Q: How does a binder grip a patch of strands and loops where charged, polar and greasy side chains lie close together, each needing something in return for the water it gives up? Here the patch belongs to a DUF493 domain-containing protein from Bacteroidota, and the binder is a nanobody.

The target is: MAPSKIPSSDNQEWWDDFKNLLEDQYDFPSLYLFKFIAPKEQMADLKEVFIGNDINVKASSKGKYQSVTSRILVDSSQEIIDIYQRAGSIEGVISL

The starting nanobody is: QVQLQESGGGLVQAGGSLRLSCAASGNSFSIIAMGWYRQAPGKEREFVAGIEVIDIEYADSVKGRFTISRDNAKNTVYLQMNSLKPEDTAVYYCAAEDDELSGDYWGQGTQVTVSS

Modelled complex:
Amino acid sequence: MAPSKIPSSDNQEWWDDFKNLLEDQYDFPSLYLFKFIAPKEQMADLKEVFIGNDINVKASSKGKYQSVTSRILVDSSQEIIDIYQRAGSIEGVISL
Amino acid sequence: QVQLQESGGGLVQAGGSLRLSCAASGNSFSIIAMGWYRQAPGKEREFVAGIEVIDIEYADSVKGRFTISRDNAKNTVYLQMNSLKPEDTAVYYCAAEDDELSGDYWGQGTQVTVSS
């Protein structure tokens, strides 16, 4: 519905719940669609999270933000969580 | 497709207040930006206030008088307009951008008339 902040990596209950949701929804390995938005100043760091994978980058209408989209074949729910937590460590990154 | 419906416009005396609403429907996924523009007769459409991701921005002419807010559960953005002036008279349009970043959706507009 709206962009959401990525919880701190130490929010164990939230990440456990997310992991359970992922394991309910996916049989691994599976393609997962990652989509994040960040201030343009943070895009170099955000793109680094996706090194080795194809990405699509788009700019917002006002140009203040850019989104990164990447479809990645992931081997486990933990791999998804690791990517979310790396993206979330970057100030201003929001999951879509 | 996203559809935007503005409401809350009307006639008000200078110094008064109005609250505009803009509800987004048809697409329940992420709207990354919502905002308000206005167009007075014979003038170009101008930006009023907007929320882009988490940032709020206002035109200089409305700072301190207008407040934009968002209710994510209802996919709705509001514009609280206080201390209204005759120069605020315009058709107010809601605009939104979805997470595909493919351009803006626009509402049909709602008339605000501020009498002296």

A: All structures and binding effects here are computed predictions, not experimental findings. The starting nanobody has no reliably predicted position on the target. Numbering is sequential along each chain, and residues are the nanobody's unless marked as the target's.

Q: The first step changes Asp55 to Met in CDR2 and Glu97 to Asn in CDR3. Is that a gain, a loss or neutral for binding?

A: A predicted loss, so the starting design remains the current lead. Two negative charges go, but neither design docks convincingly, so contacts cannot explain the result.

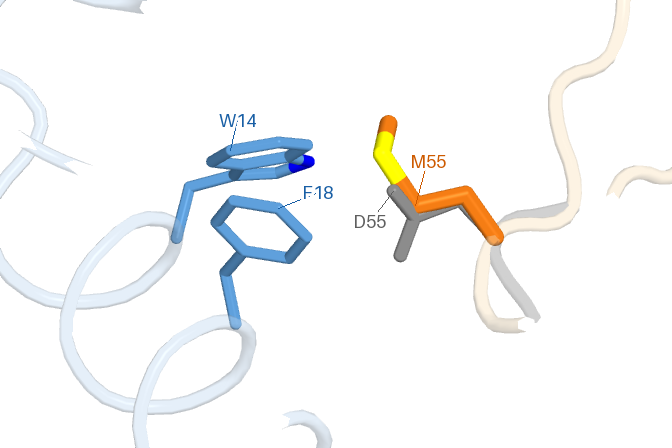
Asp55 to Met near target Trp14 and Phe18, with the old binder laid onto the new pose, the old side chain gray, the new one orange and target residues blue. Throughout, dashed lines are the polar contacts of just the one model drawn; the text goes by what most predictions agree on, which may be fewer bonds.

Q: Should Phe29 to Tyr and Ile31 to Met in CDR1, with Asp98 to Tyr and Ser102 to Gly in CDR3, go into affinity maturation?

A: Yes; they greatly boost predicted binding, and all four enter the current lead. A clear pose emerges, with a backbone hydrogen bond between Met31 and target Met1. Tyr29 only grazes target Met1, Gly102 brushes target Lys58, and Tyr98 has no steady partner. No single change can take the credit.

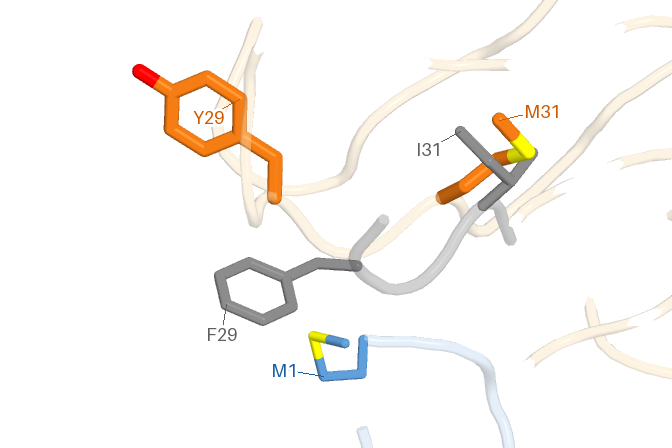
Ile31 to Met and Phe29 to Tyr, with target Met1.

Q: Does Ile32 to Val in CDR1 strengthen binding?

A: No, predicted binding stays about the same, and the lead keeps Ile32. Valine, one carbon shorter, loses touch with target Ser60 but still rests against target Ile37 and Leu96, which may be the contacts that matter.

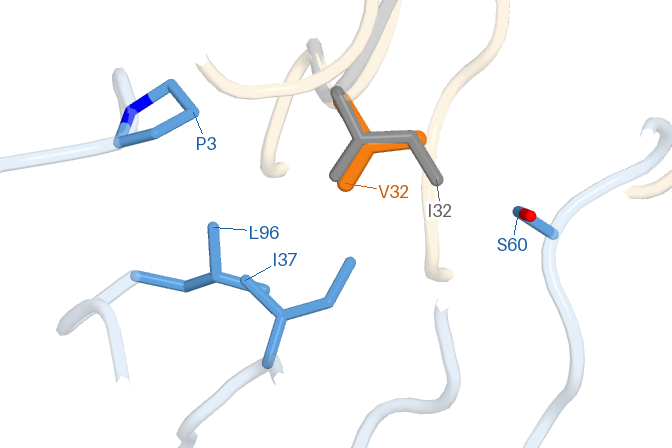
Ile32 to Val, with target Ile37, Ser60 and Leu96.

Q: Is it fair to say that Ser30 to Gly in CDR1 outperforms the current lead?

A: No; it is predicted to underperform by a wide margin. Ser30 hydrogen-bonds to the backbone of target Met1 and lies against target Leu96. Glycine has no side chain for either job and may loosen the loop, perhaps explaining why the pose becomes uncertain.

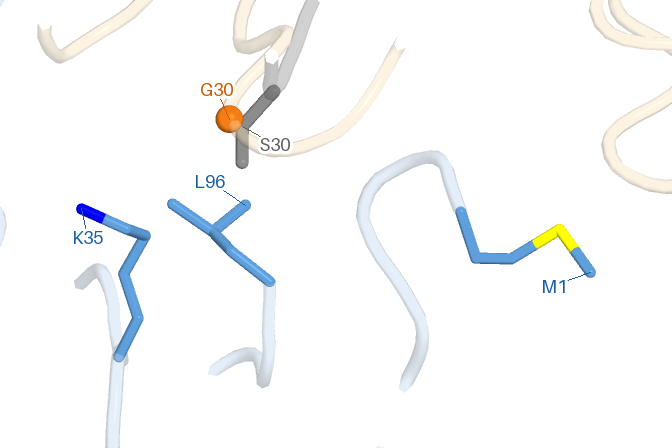
Ser30 to Gly, with target Met1, Lys35 and Leu96.

Q: With Ile32 to Val and Gly102 to Asp together, does the nanobody bind less or more avidly?

A: More avidly, by prediction, and both changes join the current lead. Where glycine hardly meets target Lys58, Asp102 forms a salt bridge with it. Val32 again keeps target Ile37 and Leu96 while losing target Ser60. Since valine alone is neutral, the new charge pair probably supplies the gain.

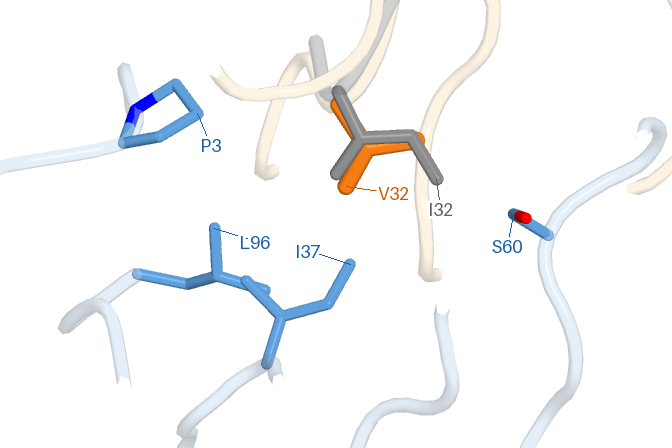
Ile32 to Val, with target Pro3, Ile37, Ser60 and Leu96.

Q: Does combining Met31 to His with Glu97 to Asn, Glu100 to Asp and Leu101 to Pro in CDR3 weaken the interaction?

A: Yes, the modelled interaction weakens sharply, with no dependable pose. In the lead, Met31 bonds to target Met1, Glu97 hydrogen-bonds to target Ser61, Glu100 pairs with target Lys35, and the Leu101 backbone bonds to target Lys58. Shorter side chains may fall out of reach, and proline may distort the loop, but the effects cannot be separated.

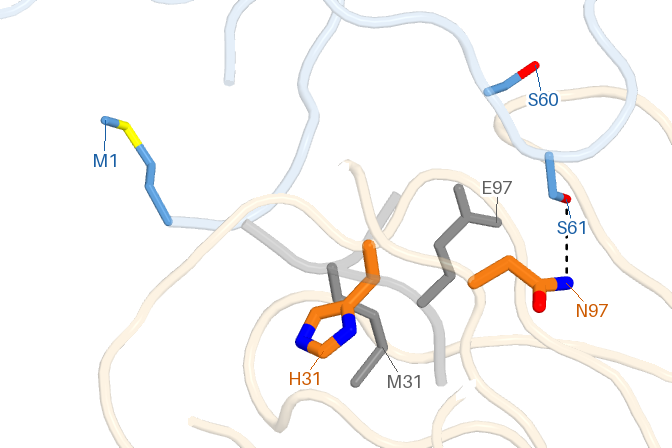
Met31 to His and Glu97 to Asn, with target Met1, Ser60 and Ser61.

Q: How would you label Ser30 to Pro, Met31 to Ile, Glu52 to Leu and Asp102 to Pro: gain, loss or neutral?

A: A large predicted loss, leaving no clear docking. The step disturbs Ser30 against target Leu96, Met31 beside target Met1, and CDR2's Glu52 against target Lys62 and Tyr65. It also removes the acid that pairs with target Lys58, plausibly part of the cost.

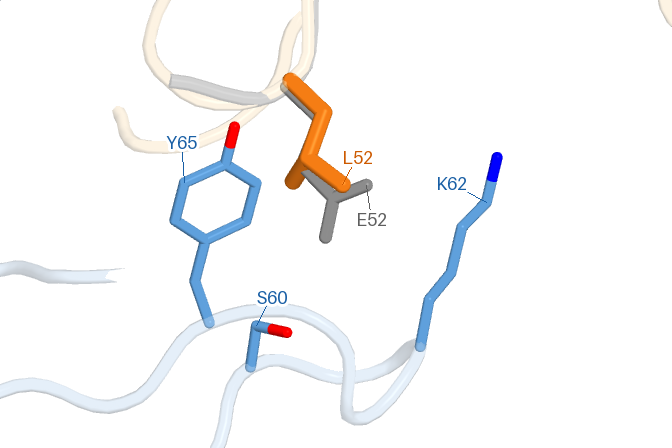
Glu52 to Leu, with target Ser60, Lys62 and Tyr65.

Q: Should Glu100 to Ser and Leu101 to Thr be carried forward?

A: No; they severely undermine predicted binding, and the pose is unresolved. Serine cannot replace the salt bridge from Glu100 to target Lys35. Threonine could in principle keep the backbone bond from Leu101 to target Lys58, though its branching might reshape the loop.

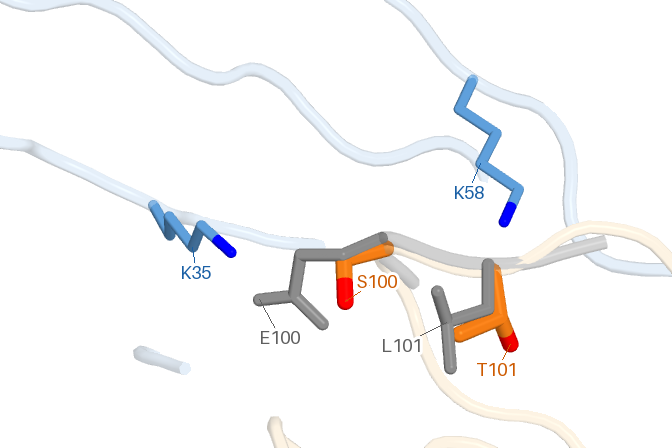
Glu100 to Ser and Leu101 to Thr, with target Lys35 and Lys58.

Q: Do Val53 to Leu in CDR2 and Glu97 to Gln strengthen binding?

A: No, computed binding gets much weaker. Val53 nestles among target Pro3, Ile37, Tyr65 and Ile94; leucine loses the last of these, and Val32 comes away from target Ile37. Gln97 keeps a hydrogen bond to target Ser61 but loses glutamate's packing and its bond to that residue's backbone. Either change could spoil a close fit.

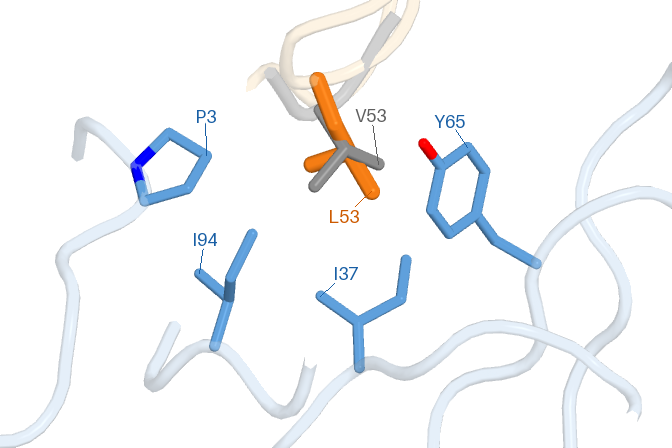
Val53 to Leu, with target Pro3, Ile37, Tyr65 and Ile94.

Q: Does Met31 to Ile alone outperform the current lead?

A: It does in the predictions, and becomes the new lead. Restoring the original isoleucine preserves the backbone bond to target Met1 and adds packing against it, a likely source of the gain. Ser30 also picks up target Lys35, although Val32 leaves target Leu96 and Val53 leaves target Pro3. Methionine may simply have been a passenger in the second step.

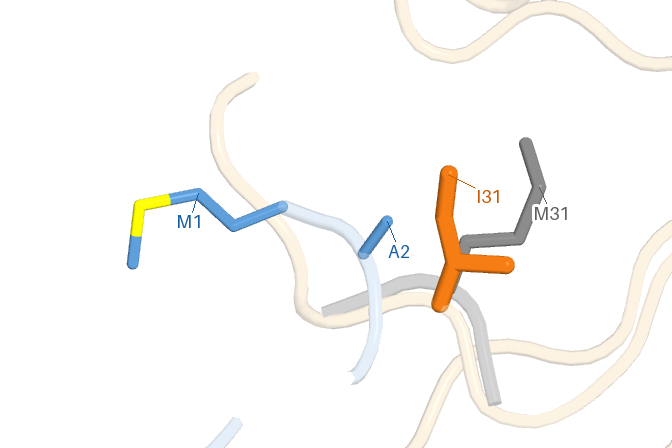
Met31 to Ile, with target Met1 and Ala2.

Q: Take Ser28 to Asp, Tyr29 to Trp and Ser30 to Trp in CDR1, plus Tyr98 to Arg. Less or more avid?

A: Far less avid, as modelled, with no settled pose. Ser28 and Tyr98 only skim the target, but Tyr29 bonds backbone to backbone with target Met1, and Ser30 sits against target Lys35 and Leu96. Tryptophan may crowd that space, and arginine may repel target Lys58.

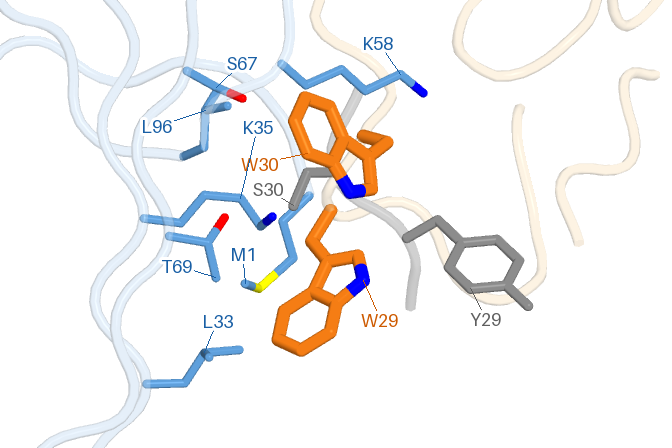
Ser30 to Trp and Tyr29 to Trp, laid onto the earlier pose, with target Met1, Lys35 and Leu96.

Q: Do Ile31 to Phe and, in CDR3, Asp99 to Lys weaken the interaction?

A: Yes, the predicted weakening is large. Phe31 keeps the contacts with target Met1. Lys99 adds contacts at target Ser67 and Thr69 but forfeits aspartate's salt bridge to target Lys35. Ser30 also loses that lysine, and framework Asn72 loses its bond to target Pro3. Charge reversal is the likelier cause, though it is not isolated.

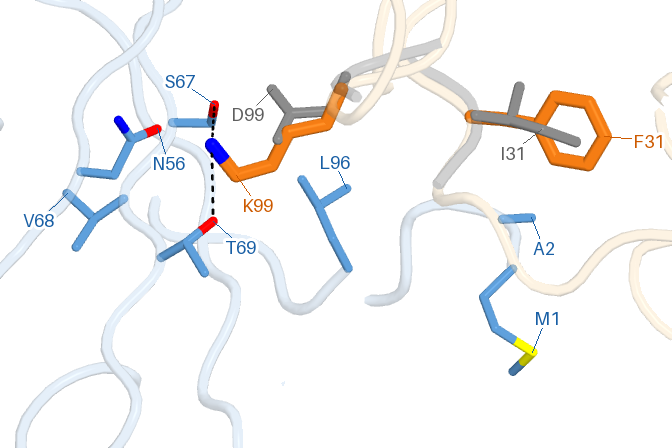
Asp99 to Lys and Ile31 to Phe, with target Met1, Ser67, Thr69 and Leu96.

Q: Is Ser30 to Pro with Tyr98 to Val a gain, a loss or neutral?

A: A large computed loss. Proline still touches target Lys35 and Leu96, and Val98 gives up only a glancing contact. However, Tyr29 and Ile31 lose their backbone bonds to target Met1, and Glu52 its bond to target Ser60, despite extra packing by Val32 and Val53. Proline's rigid ring may pull CDR1 out of alignment.

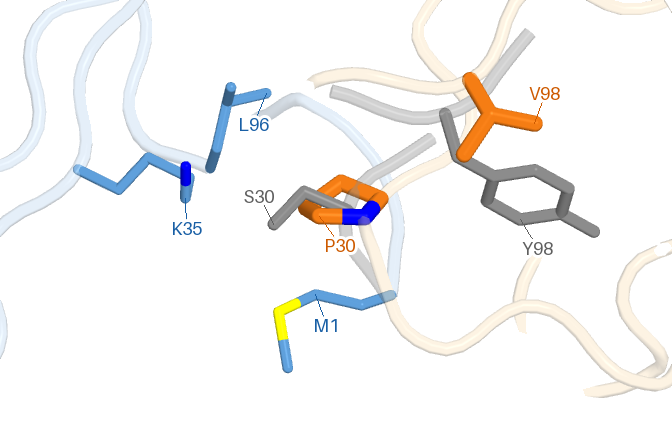
Ser30 to Pro and Tyr98 to Val, with target Met1, Lys35 and Leu96.

Q: Do Glu52 to Arg and Asp55 to Pro belong in affinity maturation?

A: No; they are expected to undermine binding badly, and no trustworthy pose remains. Glu52 bonds to target Ser60 and lies against target Lys62 and Tyr65. Asp55 forms a salt bridge with target Lys64 and a hydrogen bond with target Tyr65. Removing both acids while adding a positive charge probably suits this lysine-rich loop poorly.

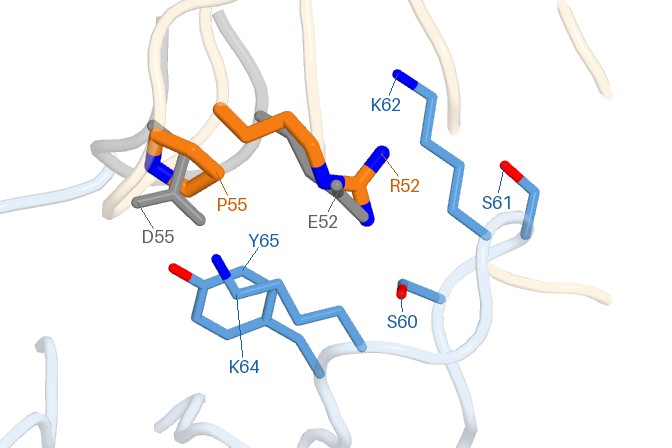
Glu52 to Arg and Asp55 to Pro, laid onto the earlier pose, with target Ser60, Lys62, Lys64 and Tyr65.

Q: Is binding strengthened by Ile31 to Glu together with Glu52 to Ile, Val53 to Phe and Glu57 to Trp in CDR2?

A: No, predicted binding is far weaker and the placement uncertain. The step removes Glu57's salt bridge to target Lys62 and Glu52's polar group near target Ser60. It also puts charge where Ile31 meets target Met1, and bulk where Val53 meets target Ile37. Any of these could contribute.

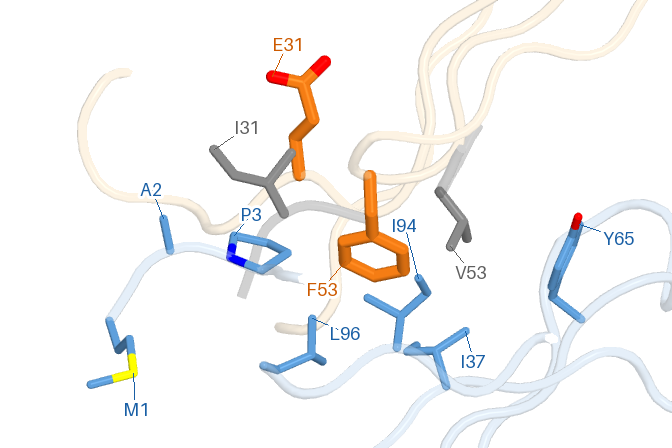
Val53 to Phe and Ile31 to Glu, with target Met1, Ile37, Tyr65 and Ile94.

Q: Would you say Val53 to Ala with Tyr98 to Lys outperforms the current lead?

A: No; it falls far short in the predictions and lacks a reliable pose. Alanine probably underfills valine's place among target Ile37, Tyr65 and Ile94, while lysine brings a like charge where Tyr98 brushes target Lys58.

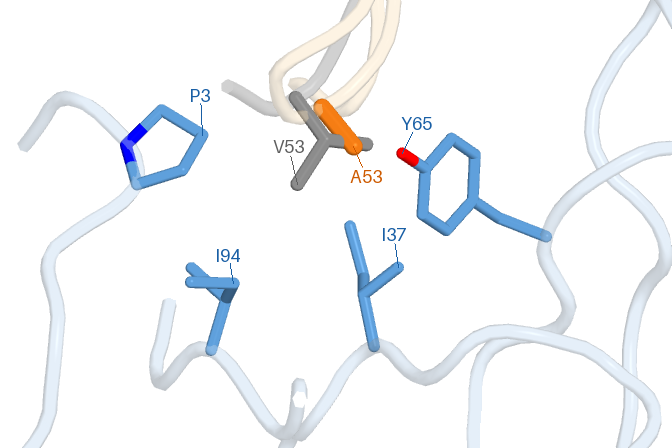
Val53 to Ala, with target Ile37, Tyr65 and Ile94.

Q: Does Ile54 to Val in CDR2 make the nanobody bind less or more avidly?

A: About equally avidly, as computed, so Ile54 stays. Both side chains lean on target Ile94, suggesting that the extra carbon adds little.

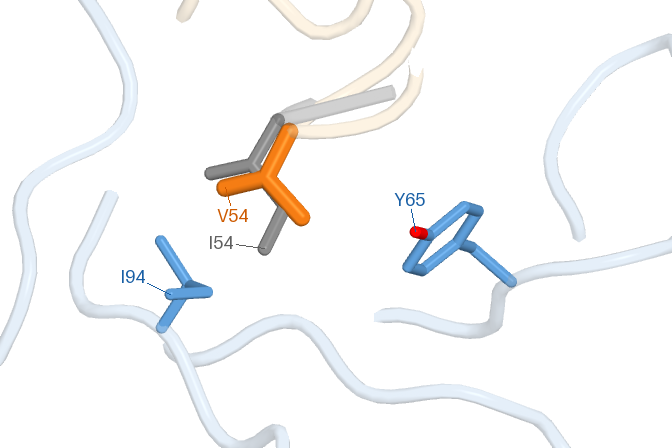
Ile54 to Val, with target Tyr65 and Ile94.

Q: Do Tyr29 to Phe, Tyr98 to Gly, Asp99 to Glu and Asp102 to Ser weaken the interaction?

A: Yes, the predicted interaction is much weaker, without a defined pose. Serine cannot keep Asp102's salt bridge to target Lys58, and glutamate may be too long for Asp99's place by target Lys35 and Ser67. Gly98 may slacken CDR3. Tyr29 bonds to target Met1 through its backbone, so the contacts suggest no obvious cost for phenylalanine.

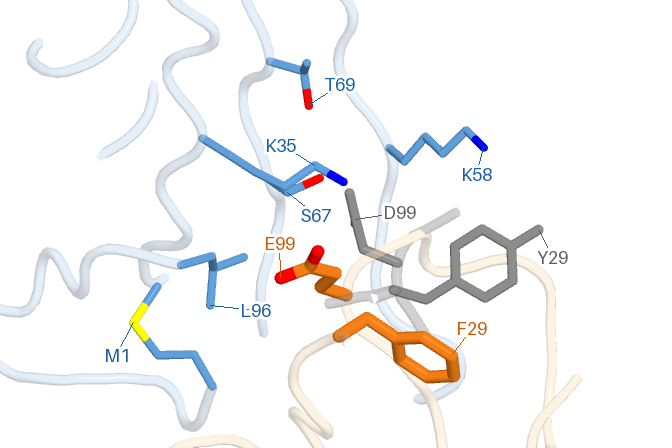
Asp99 to Glu and Tyr29 to Phe, with target Met1, Lys35, Lys58 and Ser67.

Q: And Glu52 to Ser with Asp55 to Pro: gain, loss or neutral?

A: A large predicted loss, with docking again in doubt. No positive charge is added this time, so losing the acids beside target Lys62 and Lys64, stiffening CDR2 with proline, or both may be enough.

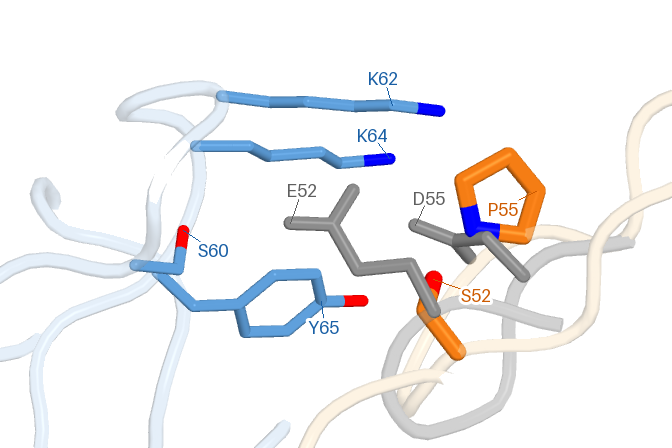
Glu52 to Ser and Asp55 to Pro, laid onto the earlier pose, with target Ser60, Lys62, Lys64 and Tyr65.

Q: Which design comes out best overall?

A: The one carrying Phe29 to Tyr, Ile32 to Val, Asp98 to Tyr and Ser102 to Asp. It is predicted to bind far better than the start, with a confidently modelled interface.

Its sequence is: QVQLQESGGGLVQAGGSLRLSCAASGNSYSIVAMGWYRQAPGKEREFVAGIEVIDIEYADSVKGRFTISRDNAKNTVYLQMNSLKPEDTAVYYCAAEYDELDGDYWGQGTQVTVSS

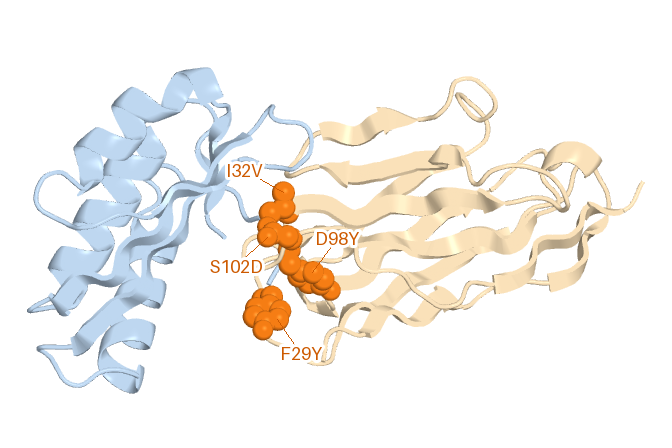
The whole final complex, with the target pale blue, the nanobody pale orange and side chains that differ from the start as orange spheres.

Q: What does this target want from a binder?

A: The predictions favor acids facing its lysines: Asp99 and Glu100 at target Lys35, Asp102 at target Lys58, Glu57 at target Lys62 and Asp55 at target Lys64. Glu52 and Glu97 add hydrogen bonds to target Ser60 and Ser61. Support is most direct for Asp102, since the others change only in combinations.

They also favor medium-sized, branched hydrophobic side chains: Ile31 against target Met1, Val53 among target Ile37, Tyr65 and Ile94, and either valine or isoleucine at 32 and 54. Serine is preferred at 30, between the residues whose backbones hold target Met1. Designs fare poorly in the predictions when they remove or reverse the interface acids, resize Val53, put glycine or tryptophan at 30, or bring proline into the contacting loops.